# Mutating a nanobody against a Tad2 family protein

The target is a Thoeris anti-defense Tad2 family protein from Bacillaceae.

Target sequence: MNIQEATKIALKEGKFIARTNFKDHAKIQPTNGIGGCILSMVDNSKEPRGGWQPSADDLIADDWTVIEGDYGKYTTAKIKGITIEL

Starting nanobody (the binder, numbered sequentially): QVQLQESGGGLVQAGGSLRLSCATSTHISNNYSVAWFRQAPGKEREFVAVLFVLIDDTDYANSVKNRFTISRDNAKNTVYLQMNSLKPEDTAVYYCAALKFGRNGYKPESYDNWGQGTQVTVSS

A model of the two together, with the target as the first chain:
């Protein structure tokens, strides 16, 4: 599906989006919050980071999918050194 | 924290209509979902309708689709549930709830902010 379709489903269900080539490693939660889109590892091995920005390739891609996930032990993320709540 | 208060419940005959209101203590931002759930005696709370504010989209339980309409009035900080063609099986306590974005908007366990409920009774 395209990024718009995946984003709408993820927003409704509280899920994550990923492209097929990285869905086993990374996940993105689209938000309207200060942190924007939150990037995190699928295995939650690292602190989540806000401010994920799509490339032009990401915007036009048709291999977007919705994946399940959580943030594990993390309750916050970082964006440019600022701590935000998840 | 958003506070919610339902009103508009009552007794109505089958085939009748009611409009429920959910007043919010503050303006509901684009980051929220507002939903209606209902609970009949001896049953779990079940999903009725949801408004996903960010994407301006709504969804309904199959049992109420095409009979119920969720809407909002931003000037009044109020969300409505218009219930038409009411049936005895619609008898329940109706709850409005608000969810700050990031969890499943269809599941009652996702919601942290609930009203007290309003009784709707549909007689045959």

All structures and binding effects here are computed, not measured.

## Round 1: Gly102Ile

Problem: The binder's Gly102, in CDR3, hydrogen-bonds through its backbone to target Gln29. What happens to binding with Gly102Ile?

Solution: Binding probably deteriorates, and no reliable pose emerges. A branched side chain may restrict the loop. The starting design remains the running best.

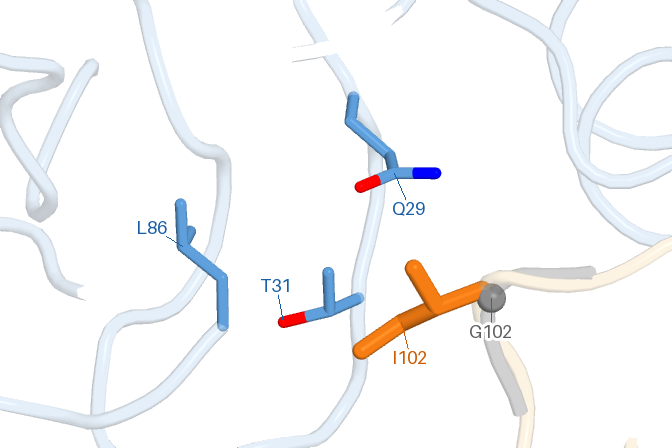
Gly102Ile near target Gln29, Thr31 and Leu86, with the old side chain gray, the new orange and target residues blue. These views use one predicted model apiece and draw its polar contacts as dashes; the text goes by what most predictions agree on, which may be fewer bonds.

## Round 2: Asp57Glu/Gly102Ile

Problem: Asp57, in CDR2, packs against and salt-bridges target Lys12, while Gly102 bonds to target Gln29. Is Asp57Glu/Gly102Ile predicted to strengthen or weaken binding?

Solution: It is predicted to strengthen it, and becomes the running best. Glu57 bridges both target Lys8 and Lys12. Ile102 packs against target Gln29 and Thr31, while the binder's Phe101 leaves Thr31. Since Gly102Ile alone fared worse, glutamate's longer reach plausibly makes the difference, though Asp57Glu is never tested alone.

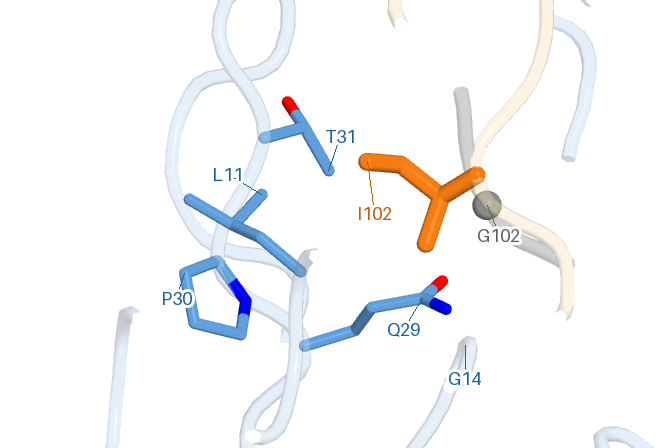
Gly102Ile with target Leu11, Gly14, Gln29, Pro30 and Thr31.

## Round 3: Phe101Val/Gly105Ala

Problem: In CDR3, Phe101 now grazes target Glu85, and Gly105 shares a backbone-to-backbone hydrogen bond with target Lys12. Is Phe101Val/Gly105Ala a gain or a loss for binding?

Solution: Seemingly a large loss, so both are dropped. The placement becomes uncertain, and either the missing ring or the added methyl could be responsible.

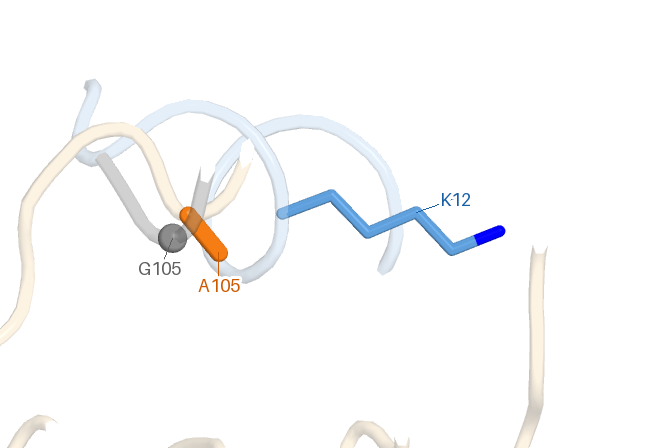
Gly105Ala beside target Lys12.

## Round 4: Ile55Ser

Problem: Ile55, in CDR2, rests against target Lys8 and Lys12. How does binding respond to Ile55Ser?

Solution: It probably deteriorates sharply, and the mutation is discarded. Small, polar serine likely cannot cover the lysines' hydrocarbon stems as isoleucine does.

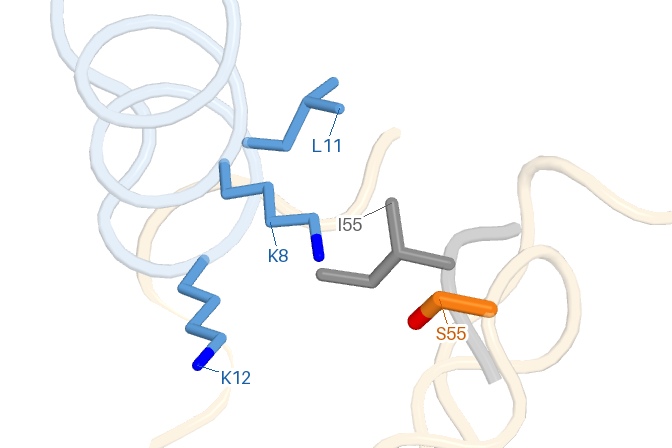
Ile55Ser overlaid on the earlier pose, with target Lys8, Leu11 and Lys12.

## Round 5: Phe101Asn

Problem: Phe101 has only its light contact with target Glu85. Is Phe101Asn expected to strengthen or weaken binding?

Solution: It is expected to weaken it greatly, and is not kept. That faint contact hardly explains the drop; the ring may also support the loop's shape.

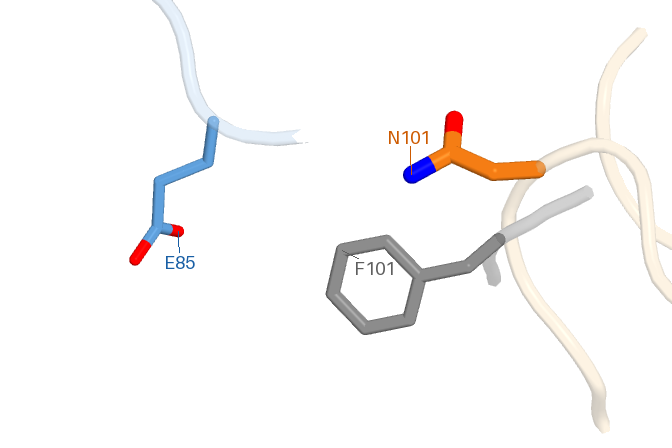
Phe101Asn beside target Glu85.

## Round 6: Glu57Trp

Problem: Glu57 pairs with target Lys8 and Lys12. Would you call Glu57Trp a gain or a loss?

Solution: Seemingly a heavy loss, so Glu57 stays. Neutral tryptophan cannot form either salt bridge, which probably explains why no dependable complex appears.

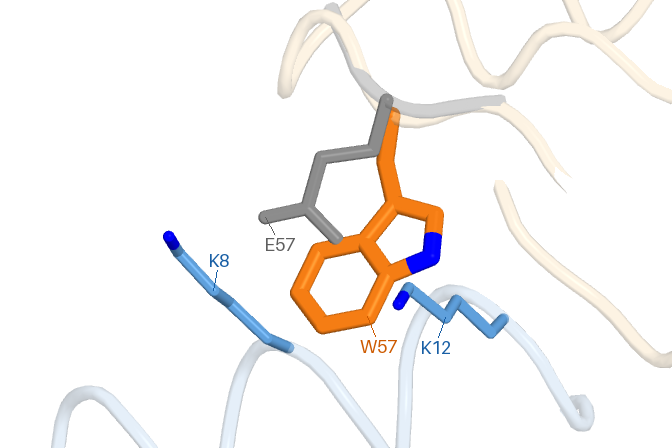
Glu57Trp overlaid on the earlier pose, with target Lys8 and Lys12.

## Round 7: Leu54Thr/Gly105Gln

Problem: Leu54, in CDR2, lies against target Leu11 and Asn32, and Gly105 bonds to the target's Lys12 backbone. What happens with Leu54Thr/Gly105Gln?

Solution: Binding probably deteriorates severely, and neither is kept. Threonine may be too short, or glutamine may crowd the backbone bond; this pair cannot tell us which.

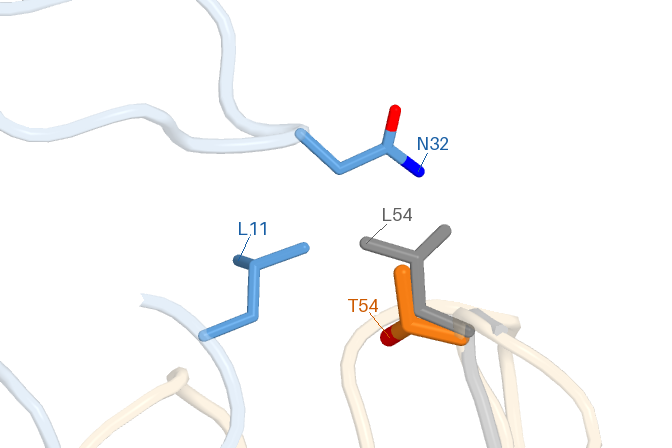
Leu54Thr overlaid on the earlier pose, with target Leu11 and Asn32.

## Round 8: Asn31Leu

Problem: The binder's Asn31, in CDR1, initially touched target Asn32 but has no consistent contact in the running best. Is Asn31Leu predicted to strengthen or weaken binding?

Solution: It is predicted to strengthen it, and is carried forward. Leu31 makes no steady contact either. However, the binder's Tyr32 now packs against target Leu11 and its Phe101 against target Glu85 and Leu86, while its Tyr106 loses packing with target Lys12. The benefit looks indirect, perhaps a resettling of the loops.

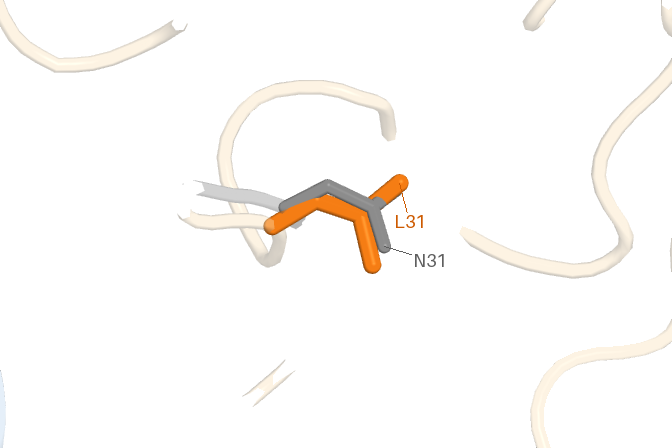
Asn31Leu, with no target residue near enough to draw.

## Round 9: Leu54Lys

Problem: Leu54 still touches target Leu11 and Asn32. In your view, is Leu54Lys a gain or a loss?

Solution: Seemingly a gain, and it joins the running best. Lys54 keeps only the Asn32 contact, so the contacts do not explain the improvement. Its long stem may preserve some packing while its charged tip reaches water.

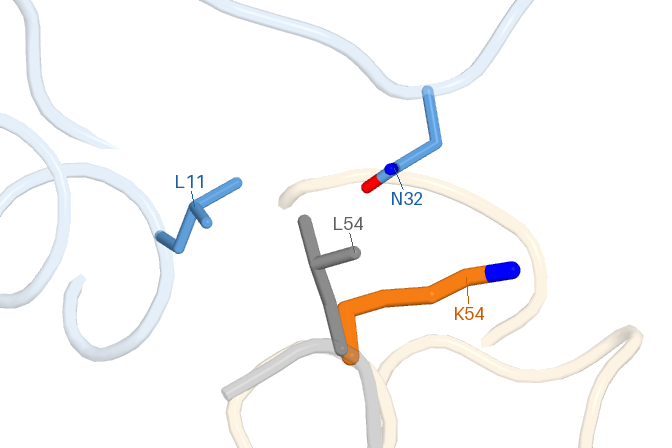
Leu54Lys with target Leu11 and Asn32.

## Round 10: Arg103Trp

Problem: Arg103, in CDR3, brushes target Leu11, Lys12, Glu13, Gly14 and Leu86. What does Arg103Trp do to binding?

Solution: Binding probably deteriorates greatly, so Arg103 stays. With no trustworthy pose the cause is unclear, but a rigid double ring may not fit where flexible arginine does.

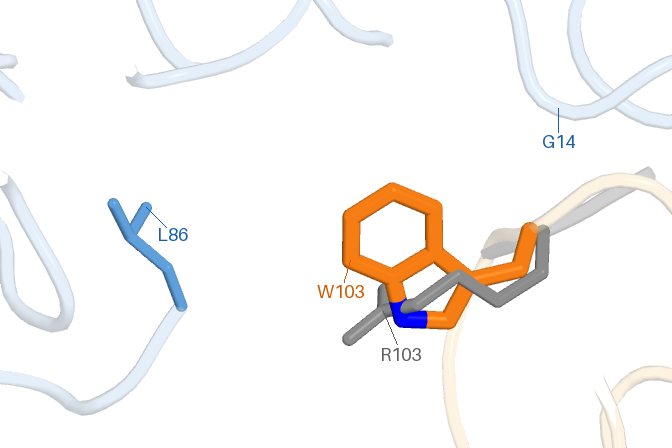
Arg103Trp near target Gly14 and Leu86.

## Round 11: Phe52Ile

Problem: Phe52, in CDR2, presses against target Lys12. Is Phe52Ile predicted to strengthen or weaken binding?

Solution: It is predicted to weaken it substantially, and is rejected. Isoleucine is also hydrophobic, but likely cannot replace a flat ring along the lysine's stem.

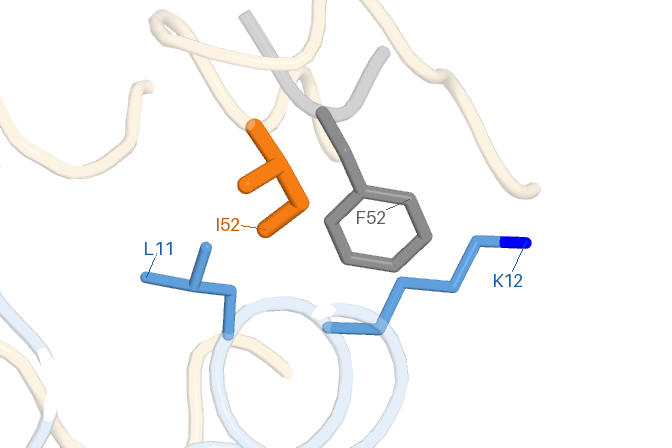
Phe52Ile with target Leu11 and Lys12.

## Round 12: Asn104Ser/Tyr106Leu

Problem: In CDR3, Asn104 packs against target Glu13, while Tyr106 skims target Lys12 and Glu13. Is Asn104Ser/Tyr106Leu a gain or a loss?

Solution: Seemingly a major loss, and both are dropped. Two smaller side chains may leave this patch poorly covered, though their individual effects are unknown.

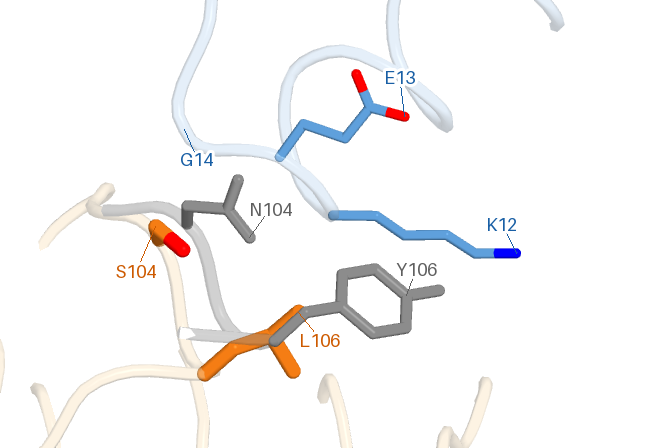
Asn104Ser/Tyr106Leu with target Lys12, Glu13 and Gly14.

## Round 13: Gly105Leu

Problem: Gly105 holds its backbone bond to target Lys12. What happens when the binder carries Gly105Leu?

Solution: Binding probably deteriorates steeply, so Gly105 stays. The two backbones must approach closely, which may leave no room for leucine.

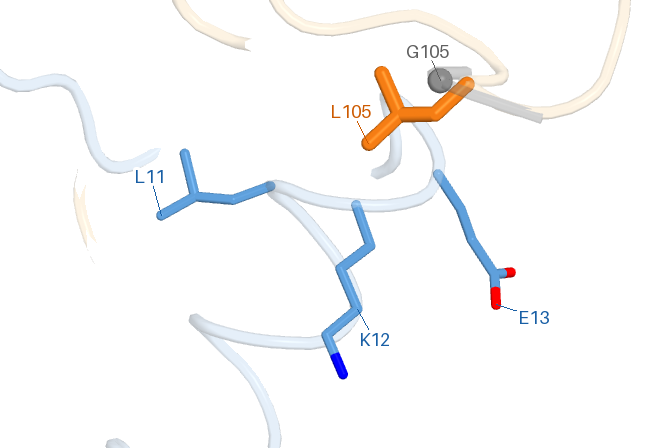
Gly105Leu overlaid on the earlier pose, with target Leu11, Lys12 and Glu13.

## Round 14: Glu57Tyr

Problem: Glu57 still salt-bridges target Lys8 and Lys12. Is Glu57Tyr expected to strengthen or weaken binding?

Solution: It is expected to weaken it drastically, and is set aside. Tyrosine can hydrogen-bond but, like tryptophan, lacks the negative charge these lysines appear to favor.

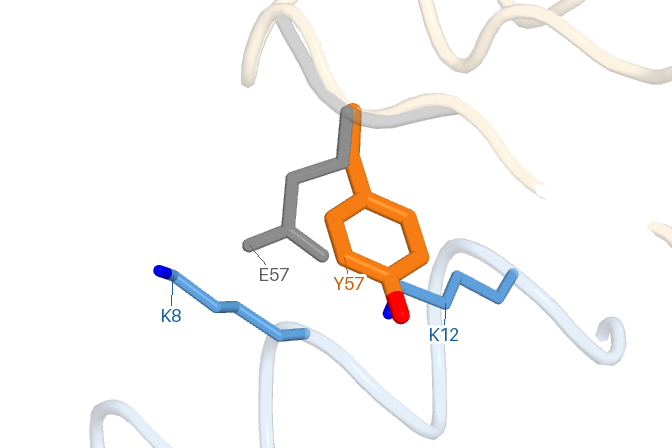
Glu57Tyr overlaid on the earlier pose, with target Lys8 and Lys12.

## Round 15: Gly105Ser

Problem: Gly105 meets target Lys12 backbone to backbone. Would you judge Gly105Ser a gain or a loss?

Solution: Seemingly a large loss, and it is not kept. Even a small side chain unsettles the modelled complex, suggesting very little space or a backbone conformation that favors glycine.

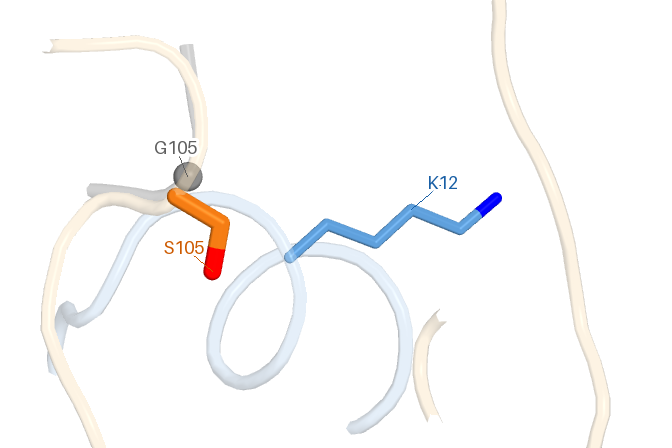
Gly105Ser beside target Lys12.

## Round 16: Phe52Tyr

Problem: Phe52 lies against target Lys12. How does binding respond to Phe52Tyr?

Solution: It probably deteriorates sharply, so Phe52 stays. Aromaticity alone seems insufficient, as the added hydroxyl may clash or be buried without a partner.

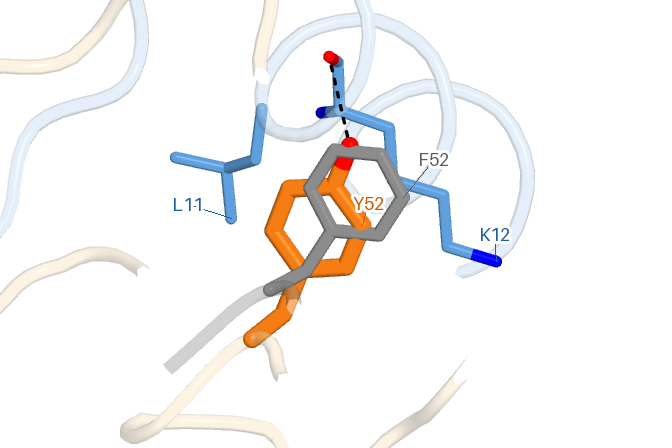
Phe52Tyr with target Leu11 and Lys12.

## The resulting design

The overall best carries Asn31Leu/Leu54Lys/Asp57Glu/Gly102Ile. It is predicted to bind far better than the starting nanobody, with a confidently modelled interface.

Final sequence: QVQLQESGGGLVQAGGSLRLSCATSTHISNLYSVAWFRQAPGKEREFVAVLFVKIDETDYANSVKNRFTISRDNAKNTVYLQMNSLKPEDTAVYYCAALKFIRNGYKPESYDNWGQGTQVTVSS

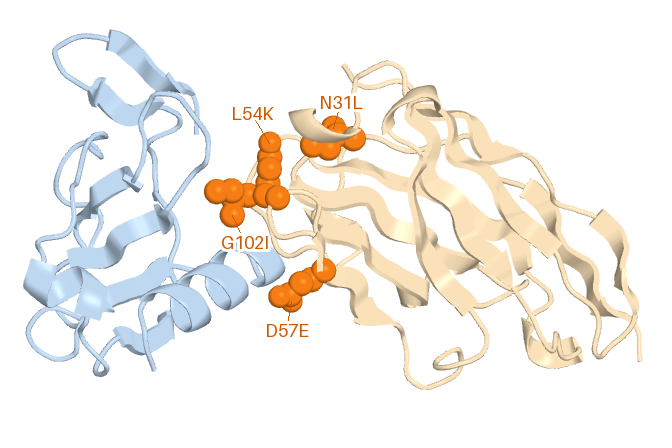
The whole final complex, with the target pale blue, the binder pale orange and side chains that differ from the start as orange spheres.

## What this target wants from a binder

The predictions center on the target helix bearing Lys8, Leu11, Lys12 and Glu13. They favor surrounding its lysines with glutamate at binder position 57 for both charges, isoleucine at 55 for both stems, and phenylalanine at 52 against Lys12. Binder Gly105 bonds to the Lys12 backbone, and Asn104 packs against Glu13.

Around that core, the modelled binder places Ile102 against target Leu11, Gln29 and Thr31, and Phe101 against target Glu85 and Leu86. Its Tyr32 covers Leu11 and hydrogen-bonds to the backbone of target Asn32, which Lys54 also touches. Leucine is favored at binder position 31, apparently indirectly, and Ile102 appears in an improved design only alongside Glu57.

The predictions disfavor neutral aromatics at binder position 57, small polar residues at 55 and 101, isoleucine or tyrosine at 52, tryptophan at 103, shrinking 104 and 106 together, and every replacement tried for Gly105. Light contact is no sign that a position is free to change.